Mutating a minibinder against an Aha1-like domain

The target was the Activator of Hsp90 ATPase homologue 1/2-like C-terminal domain-containing protein from Rhodobacterales, and the binder was a 90-residue miniprotein. All structures and changes in binding described here came from computation, not experiment.

Target sequence: MSTKPDFILQTFIRCTQAALWEALTDVDQMNAYHFIARDIRWDGDTLVMDAADGSPMFRNRTIRAEPMHRIEATFAPQWDDTPPSRSVFLIACEGDHCRLTVEHYGLHHPVATNGVADGWARWAAGLKTWLETGQSHRFAEETTAGAKNAPG

Starting design: MEEVKRILKEAEEYLEELVKEAKKEGLSLEELLKKVEDFAEELSEKYGVKINGNAYDVEDEDYIYISFALISPEEGKMYYVMFIIPRGER

Folding the sequences together gives this model.
């Protein structure tokens, strides 16, 4: 098994360690902040994510949970026959902020062409917005559209 | 929810005793991990749910963490109990 990830992303979030942990494990929060999935739930130890129209997006089984610090899970998109890969979330907090590191292992397609970098970036932006403001990225876009059409 | 509370209570009681044993016997990270994993399997069989048991350290800290985690699909959350053990002398 590779000791280096195929992809890595880091983001810094002004939040508590507990808040970040809960945002990564509580499906009500995930449903609020996820940039595309609209029906996220636990099925046993598997995190199930479906799109708004009910089409399956992910079935990610939890491999290892180190509370407040690390989660390792399979990464299993449902739209093709690509075998599962593996993701790791790492939490390291300093003062009033936390560093979240996403490591992705065992990718079967090149990162430059597989969309993983864009997907994680959009996911992380939604998570950060949620933890720092209590609002999702979607709400910000919808508010802008609404303001454009509002009388007065 | 009541079953989750029972599982967490059993897990907590086990970890309390394991902390005492670890301090008395000077258990290594590897030994702690095996004990926690074995008990997680026992609890998983008893309750018919997947229990994740771990022992781990964190860089620049002088502690070993021992923990159990379980997912409640009904509540949509992951619950855990966690204790720390000071690292022995280097």
């Amino acid at each position: 098994m590779s000791t280096k990830p195929d992809f890595i992303l880091q983001t810094f979030i002004r939040c508590t360690q507990a808040a970040l942990w809960e945002a990564l494990t509580d499906v009500d929060q995930m449903n609020a902040y996820h940039f595309i999935a609209r029906d996220i739930r636990w099925d046993g130890d598997t995190l199930v994510m479906d799109a708004a129209d009910g089409s399956p997006m992910f079935r990610n089984r939890t491999i290892r949970a180190e509370p407040m610090h690390r989660i390792e899970a399979t990464f299993a998109p449902q739209w093709d026959d690509t075998p599962p890969s593996r993701s790791v979330f790492l939490i390291a907090c300093e003062g009033d902020h936390c560093r979240l590191t996403v490591e992705h292992y065992g990718l079967h397609h090149p990162v430059a062409t597989n969309g993983v970098a864009d997907g994680w970036a959009r996911w992380a932006a939604g998570l950060k917005t949620w933890l720092e403001t209590g609002q999702s990225h979607r709400f910000a876009e919808e508010t802008t559209a609404g303001a454009k059409n509002a009388p007065g | 929810m009541e079953e989750v509370k029972r599982i967490l209570k059993e897990a907590e009681e086990y970890l309390e005793e394991l902390v005492k044993e670890a301090k008395k016997e000077g258990l290594s990270l590897e030994e702690l991990l095996k004990k926690v994993e074995d008990f997680a399997e026992e609890l998983s069989e008893k309750y018919g749910v997947k229990i994740n048991g771990n022992a781990y350290d964190v860089e620049d800290e002088d502690y070993i963490y021992i923990s159990f985690a379980l997912i409640s699909p009904e509540e949509g959350k992951m619950y855990y109990v966690m204790f720390i053990i000071p690292r022995g002398e280097r």

The starting design laid three strands against the target. On the first, Lys50 formed a salt bridge with target Asp45, Asn52 and Asn54 hydrogen bonded to the backbone of target Ala65, and Tyr56 lay against target Glu66, Pro67 and His69. The second strand placed Ile71 beside target Trp42 and Asp45. On the third, Gly76 made a backbone hydrogen bond with target Val27, Met78 nestled among target Trp21, Thr25, Trp42 and Ala65, and Tyr80 met target Trp21, Pro67 and Met68. Each variant was built on and compared with the baseline, the best design up to that point.

1. With N54A in place, predicted binding rose. Asn54, on the binder's first strand, had hydrogen bonded to target Arg64 and the backbone of Ala65, whereas alanine only grazed that stretch. Elsewhere, binder Lys77 went from simple contact with target Asp26 to a salt bridge. Polar groups must shed water to pair up, so the asparagine's bonds may have been worth little, and a smaller residue may have let the sheet settle better. This variant became the baseline.

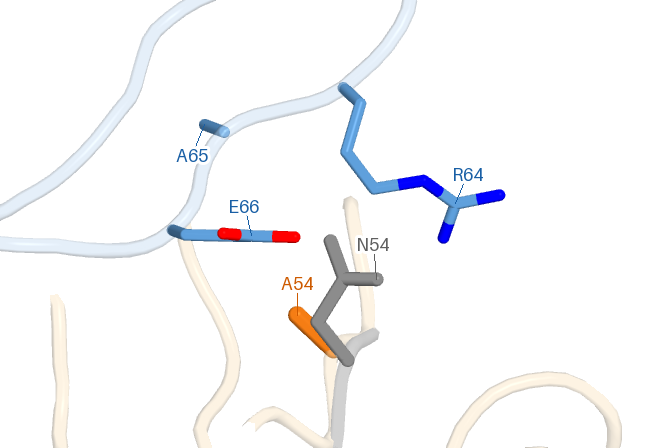
N54A beside target Arg64, Ala65 and Glu66, with the old side chain gray, the new one orange and the target's residues blue. Only one of the repeated predictions is pictured each time, with dashes for its possible hydrogen bonds; the text follows the consensus of the predictions, so the two can differ.

2. The G53A, M78Q, M82Y variant probably bound far less strongly, and could not be placed reliably on the target. Binder Gly53 had made no lasting contact, Met82 had rested against target Pro67 and Met68, and Met78 had filled the site between target Trp21 and Trp42. A polar amide seemed a poor match for those rings, though any of the three mutations could have contributed. The baseline was kept.

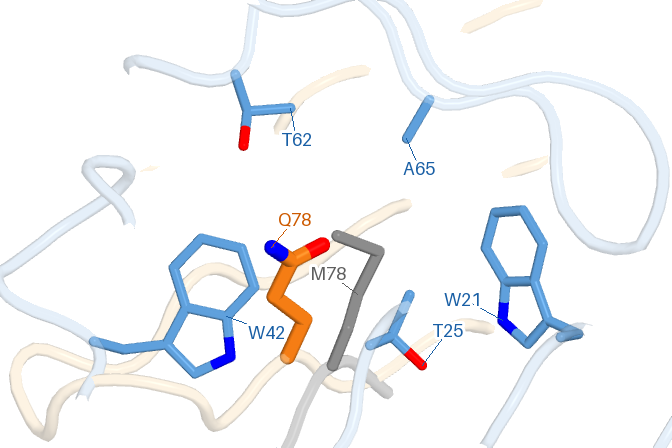
M78Q laid onto the baseline pose, with target Trp21, Thr25, Trp42, Thr62 and Ala65.

3. The next mutation modeled was I51V, and it appeared to leave binding essentially unaffected. Neither residue at this first-strand position made steady contact with the target, and both are β-branched and well suited to a strand, which may explain the tolerance. Ile51 stayed.

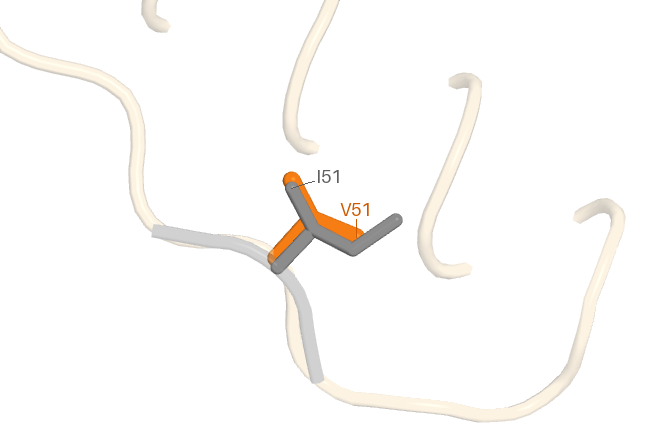
I51V, with no target residue close enough to be drawn.

4. Three mutations were made together: K24R, F68L and M82E. The predicted outcome for binding was an improvement. Binder positions 24, in the first helix, and 68, on the second strand, had no steady target contact before or after. Glu82 only brushed target Pro67, giving up methionine's contact with Met68. New contacts appeared elsewhere, from binder Leu33, Lys50 and Ile71 to target Arg64, Gly44 and Thr62, respectively. These suggested a small shift in seating, but did not reveal which mutation helped. All three entered the baseline.

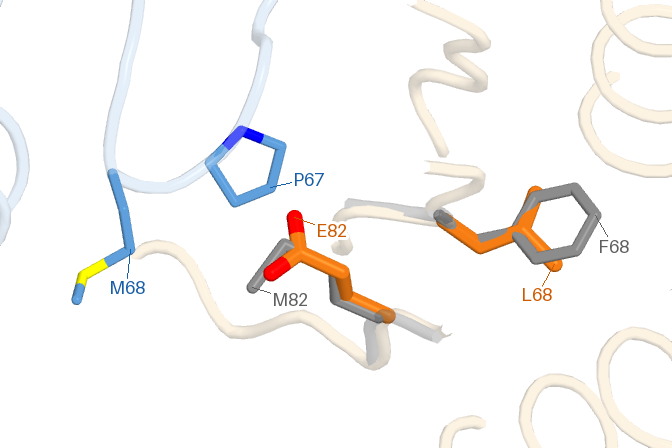
M82E and F68L, shown with target Pro67 and Met68.

5. Combining N52L, Y56W and E82M in the binder favored binding in the prediction. Asn52 had been hydrogen bonding to the backbone of target Ile63 and Ala65 and touching Arg64; leucine leaned on target Thr62 instead. Trp56 covered target Glu66, Pro67 and His69 as tyrosine had, but without its hydrogen bonds to the latter two. The restored Met82 lightly touched target Pro67 and Met68. Binder Ala54 gained contact with target Glu66, while Val58 and Ile71 eased away from target His69 and Thr62. Added nonpolar surface may have outweighed the lost hydrogen bonds, although no mutation could be credited alone. All three were carried forward.

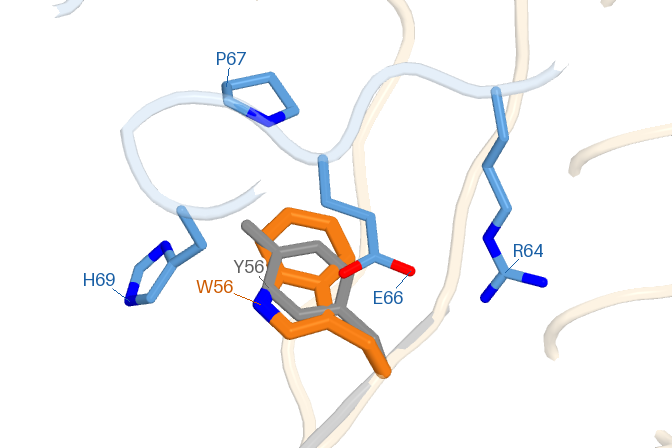
Y56W beside target Arg64, Glu66, Pro67 and His69.

6. When L52A, G76H and M78W were introduced, the modeled complex was much weaker. Ala52 no longer reached target Thr62. His76 pressed against target Val27 without glycine's backbone hydrogen bond, and neighboring Lys77 lost its salt bridge to target Asp26. Trp78 kept methionine's partners and added target Thr62, so a longer reach did not guarantee a better design. The two bulky residues may have crowded the third strand out of position. The baseline stood.

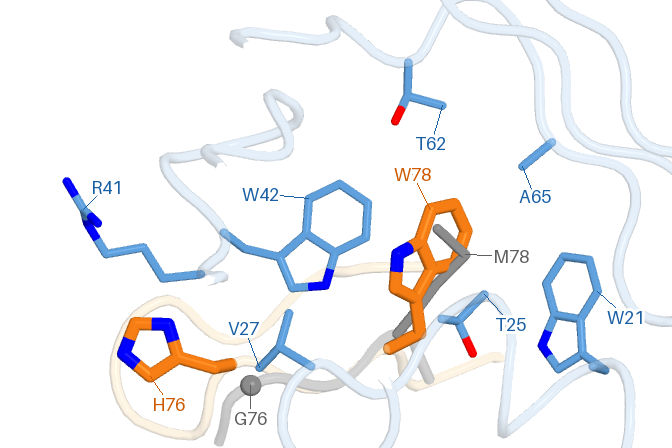
M78W and G76H among target Trp21, Thr25, Val27, Trp42, Thr62 and Ala65.

7. With K50N in place, computed binding stayed about level. Asparagine remained against target Gly44 and Asp45 but lost lysine's salt bridge to Asp45. That ion pair apparently added little, as is common where water competes for the charges. Lys50 was retained.

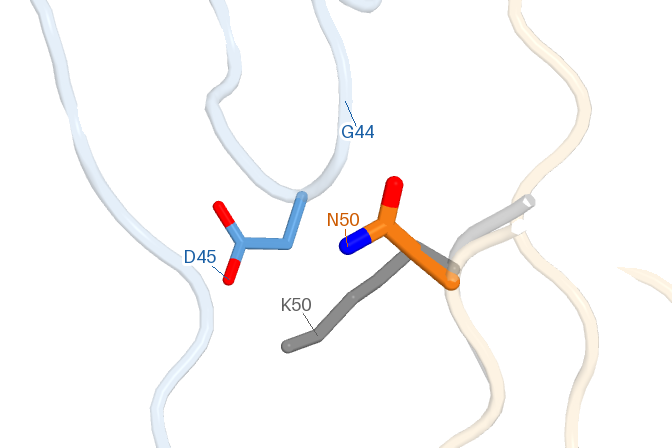
K50N next to target Gly44 and Asp45.

8. The L52Q, Y65I, G76V variant was predicted to bind far less strongly, and its position on the target was uncertain. It replaced the leucine against target Thr62 with a polar residue, removed the second-strand ring against target His69, and put a branched side chain where glycine had bonded to target Val27. Each was a plausible liability, but their effects could not be separated. None was kept.

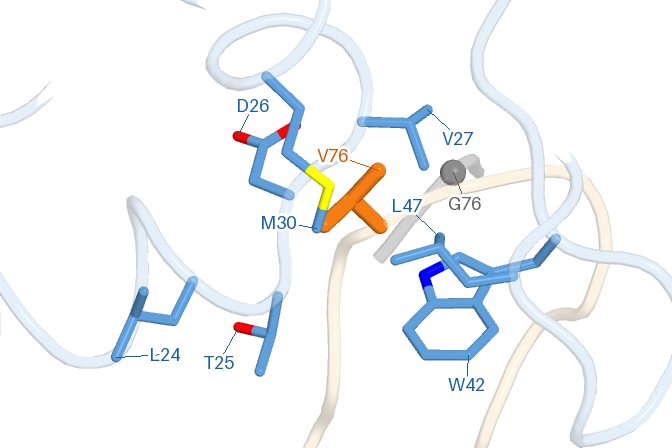
G76V laid onto the baseline pose, near target Thr25, Asp26, Val27, Met30 and Trp42.

9. G76F was modeled alone, and it appeared to impair binding severely. Phenylalanine kept the backbone hydrogen bond to target Val27 and added side-chain contact with it. Binder Lys77 gained contact with target Asp26, while Lys50 lost touch with target Gly44. These modest changes did not explain so large a drop. Glycine may have allowed a close approach or a backbone shape that larger residues could match only with strain. Gly76 stayed.

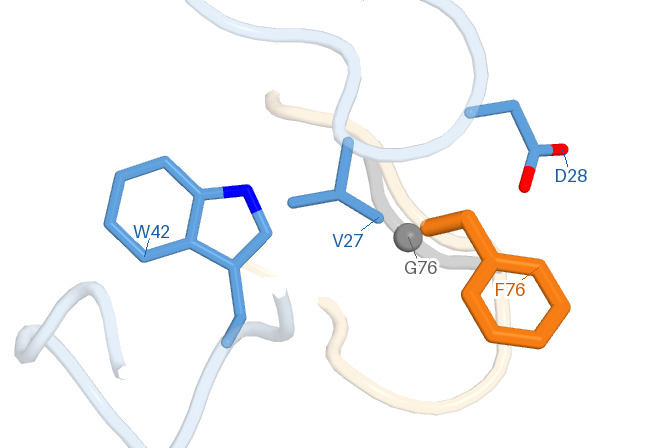
G76F beside target Val27, Asp28 and Trp42.

10. The binder next received W56Y, V58Q and K77R, and the predicted result was a decline in binding. Tyr56 recovered its hydrogen bonds to target His69 and the Pro67 backbone, and Gln58, in a loop, met His69 more fully than valine had. Arg77 paired with target Glu22 in place of Asp26. The extra hydrogen bonds evidently did not make up for what was lost, perhaps tryptophan's broader face or the original salt bridge. The baseline was unchanged.

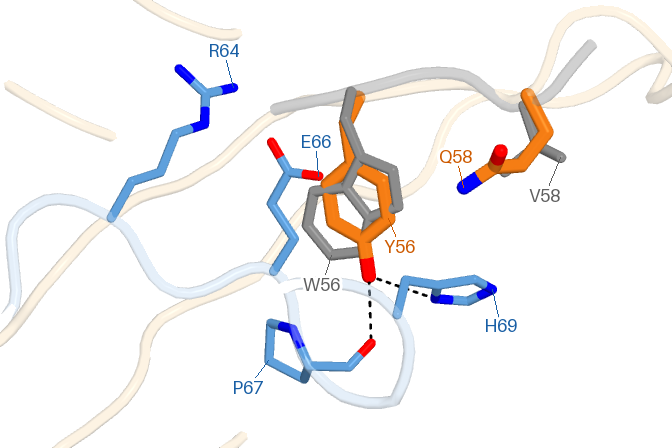
W56Y and V58Q with target Arg64, Glu66, Pro67 and His69.

11. Together, A54V, V58L and K77R disfavored binding in the model. Val54 touched target Arg64 as well as Glu66, but binder Leu33 lost its contact with Arg64. Leu58 reached further onto target His69, and Arg77 again switched from target Asp26 to Glu22. This variant and the previous one both carried K77R and enlarged residue 58, making those changes suspects, though neither was tested alone. The mutations were dropped.

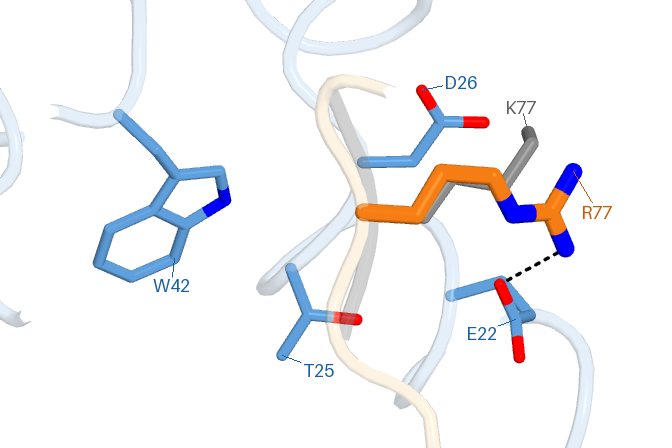
K77R with target Glu22, Thr25, Asp26 and Trp42.

12. When A55S, I71T and K77A were introduced, the predicted complex was much weaker and had no dependable arrangement. Binder Ala55 had bonded to target Arg64 through its backbone, which serine could in principle also do. Thr71 offered target Trp42 less nonpolar surface than isoleucine, and Ala77 could not form a salt bridge with target Asp26. Those two losses seemed the likelier causes. The baseline remained.

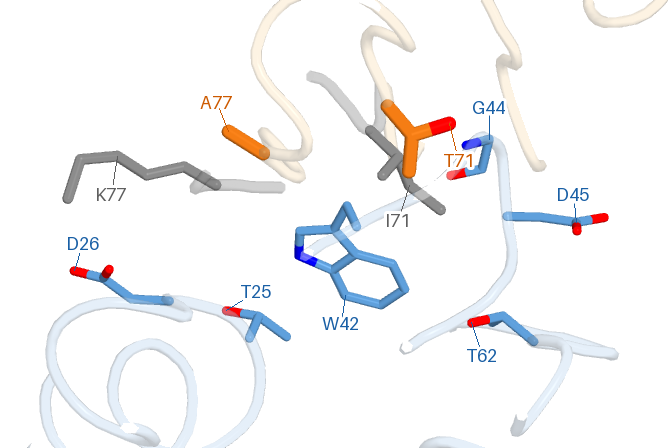
I71T and K77A laid onto the baseline pose, near target Thr25, Asp26, Trp42 and Asp45.

13. With A54D, W56F and M78Q in place, predicted binding fell sharply, and no trustworthy complex emerged. Asp54 put a negative charge where alanine had touched target Glu66, Phe56 offered a smaller ring to target Pro67 and His69, and Gln78 again brought a polar group to the site between the target's tryptophans. Charge repulsion and poorer nonpolar contact could both have mattered. None was adopted.

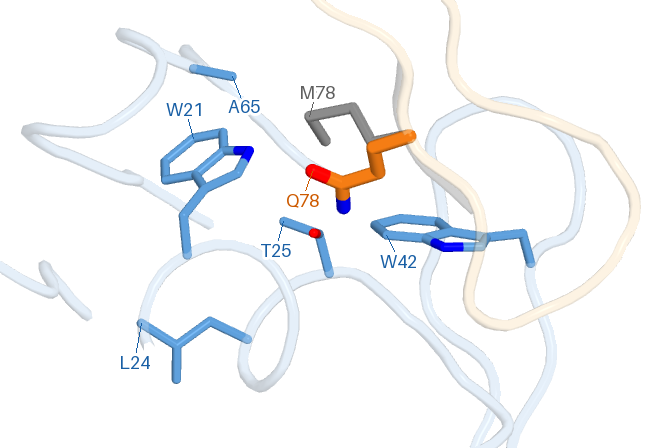
M78Q laid onto the baseline pose, with target Trp21, Leu24, Thr25, Trp42 and Ala65.

14. The L33Y, G76W, K77N variant probably bound much less strongly, again without a reliable placement. Leu33, in the binder's second helix, had rested against target Arg64, and Asn77 lacked the charge that had paired with target Asp26. Given the result for G76F, tryptophan beside target Val27 might have been enough to cause the loss. The baseline was kept.

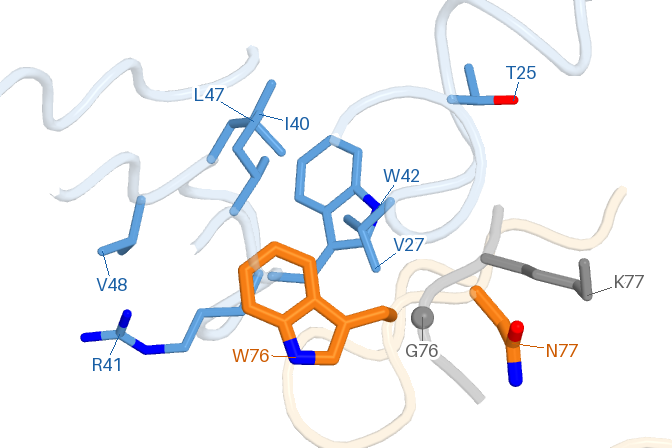
G76W and K77N laid onto the baseline pose, near target Thr25, Val27, Arg41 and Trp42.

15. M78E was modeled on its own, and it appeared to impair binding greatly, leaving the binder's position unresolved. Methionine had fitted among target Trp21, Thr25, Trp42 and Ala65. Burying a carboxylate there without a positive partner would be costly, and the result suggested that the glutamine variants had also suffered from polarity at this site. Met78 stayed.

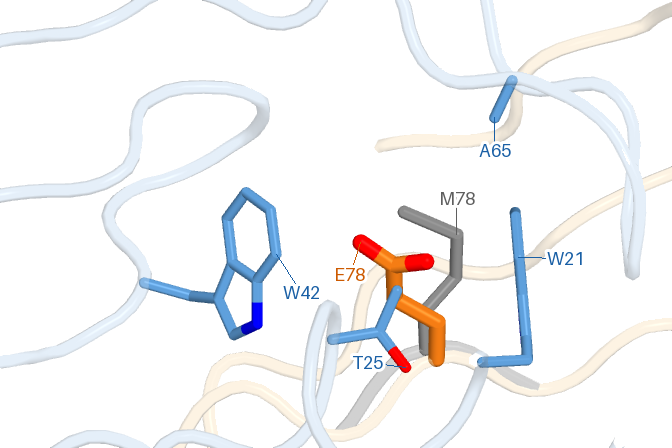
M78E laid onto the baseline pose, among target Trp21, Thr25, Trp42 and Ala65.

The best design was variant 5, which differed from the start by K24R, N52L, N54A, Y56W and F68L. It was predicted to bind far better than the starting design, with a confidently modeled interface.

Final design: MEEVKRILKEAEEYLEELVKEAKREGLSLEELLKKVEDFAEELSEKYGVKILGAAWDVEDEDYIYISLALISPEEGKMYYVMFIIPRGER

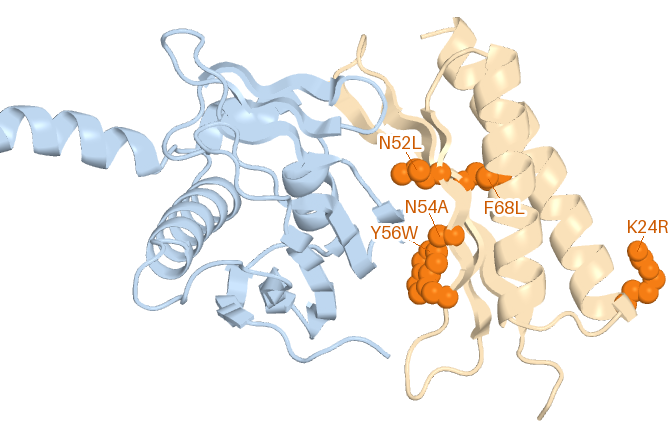
The final complex, with the target pale blue, the binder pale orange and the side chains that differ from the start as orange spheres.

Overall, the predictions favored a binder with a flexible, nonpolar methionine at 78, between target Trp21 and Trp42, and glycine at 76, backbone-bonded to target Val27. Single mutations supported both choices, as well as alanine over asparagine at 54. Evidence from combined mutations pointed more tentatively to leucine at 52 against target Thr62, tryptophan at 56 over target Pro67 and His69, isoleucine at 71 against target Trp42, and lysine at 77 paired with target Asp26. Binder Tyr65 and Tyr80 completed the aromatic contacts but were never tested alone, while positions 50 and 51 tolerated the substitutions tried. The predictions argued against bulk at 76, against polar or charged side chains at 78, and against choosing a mutation simply because it added hydrogen bonds or contacts.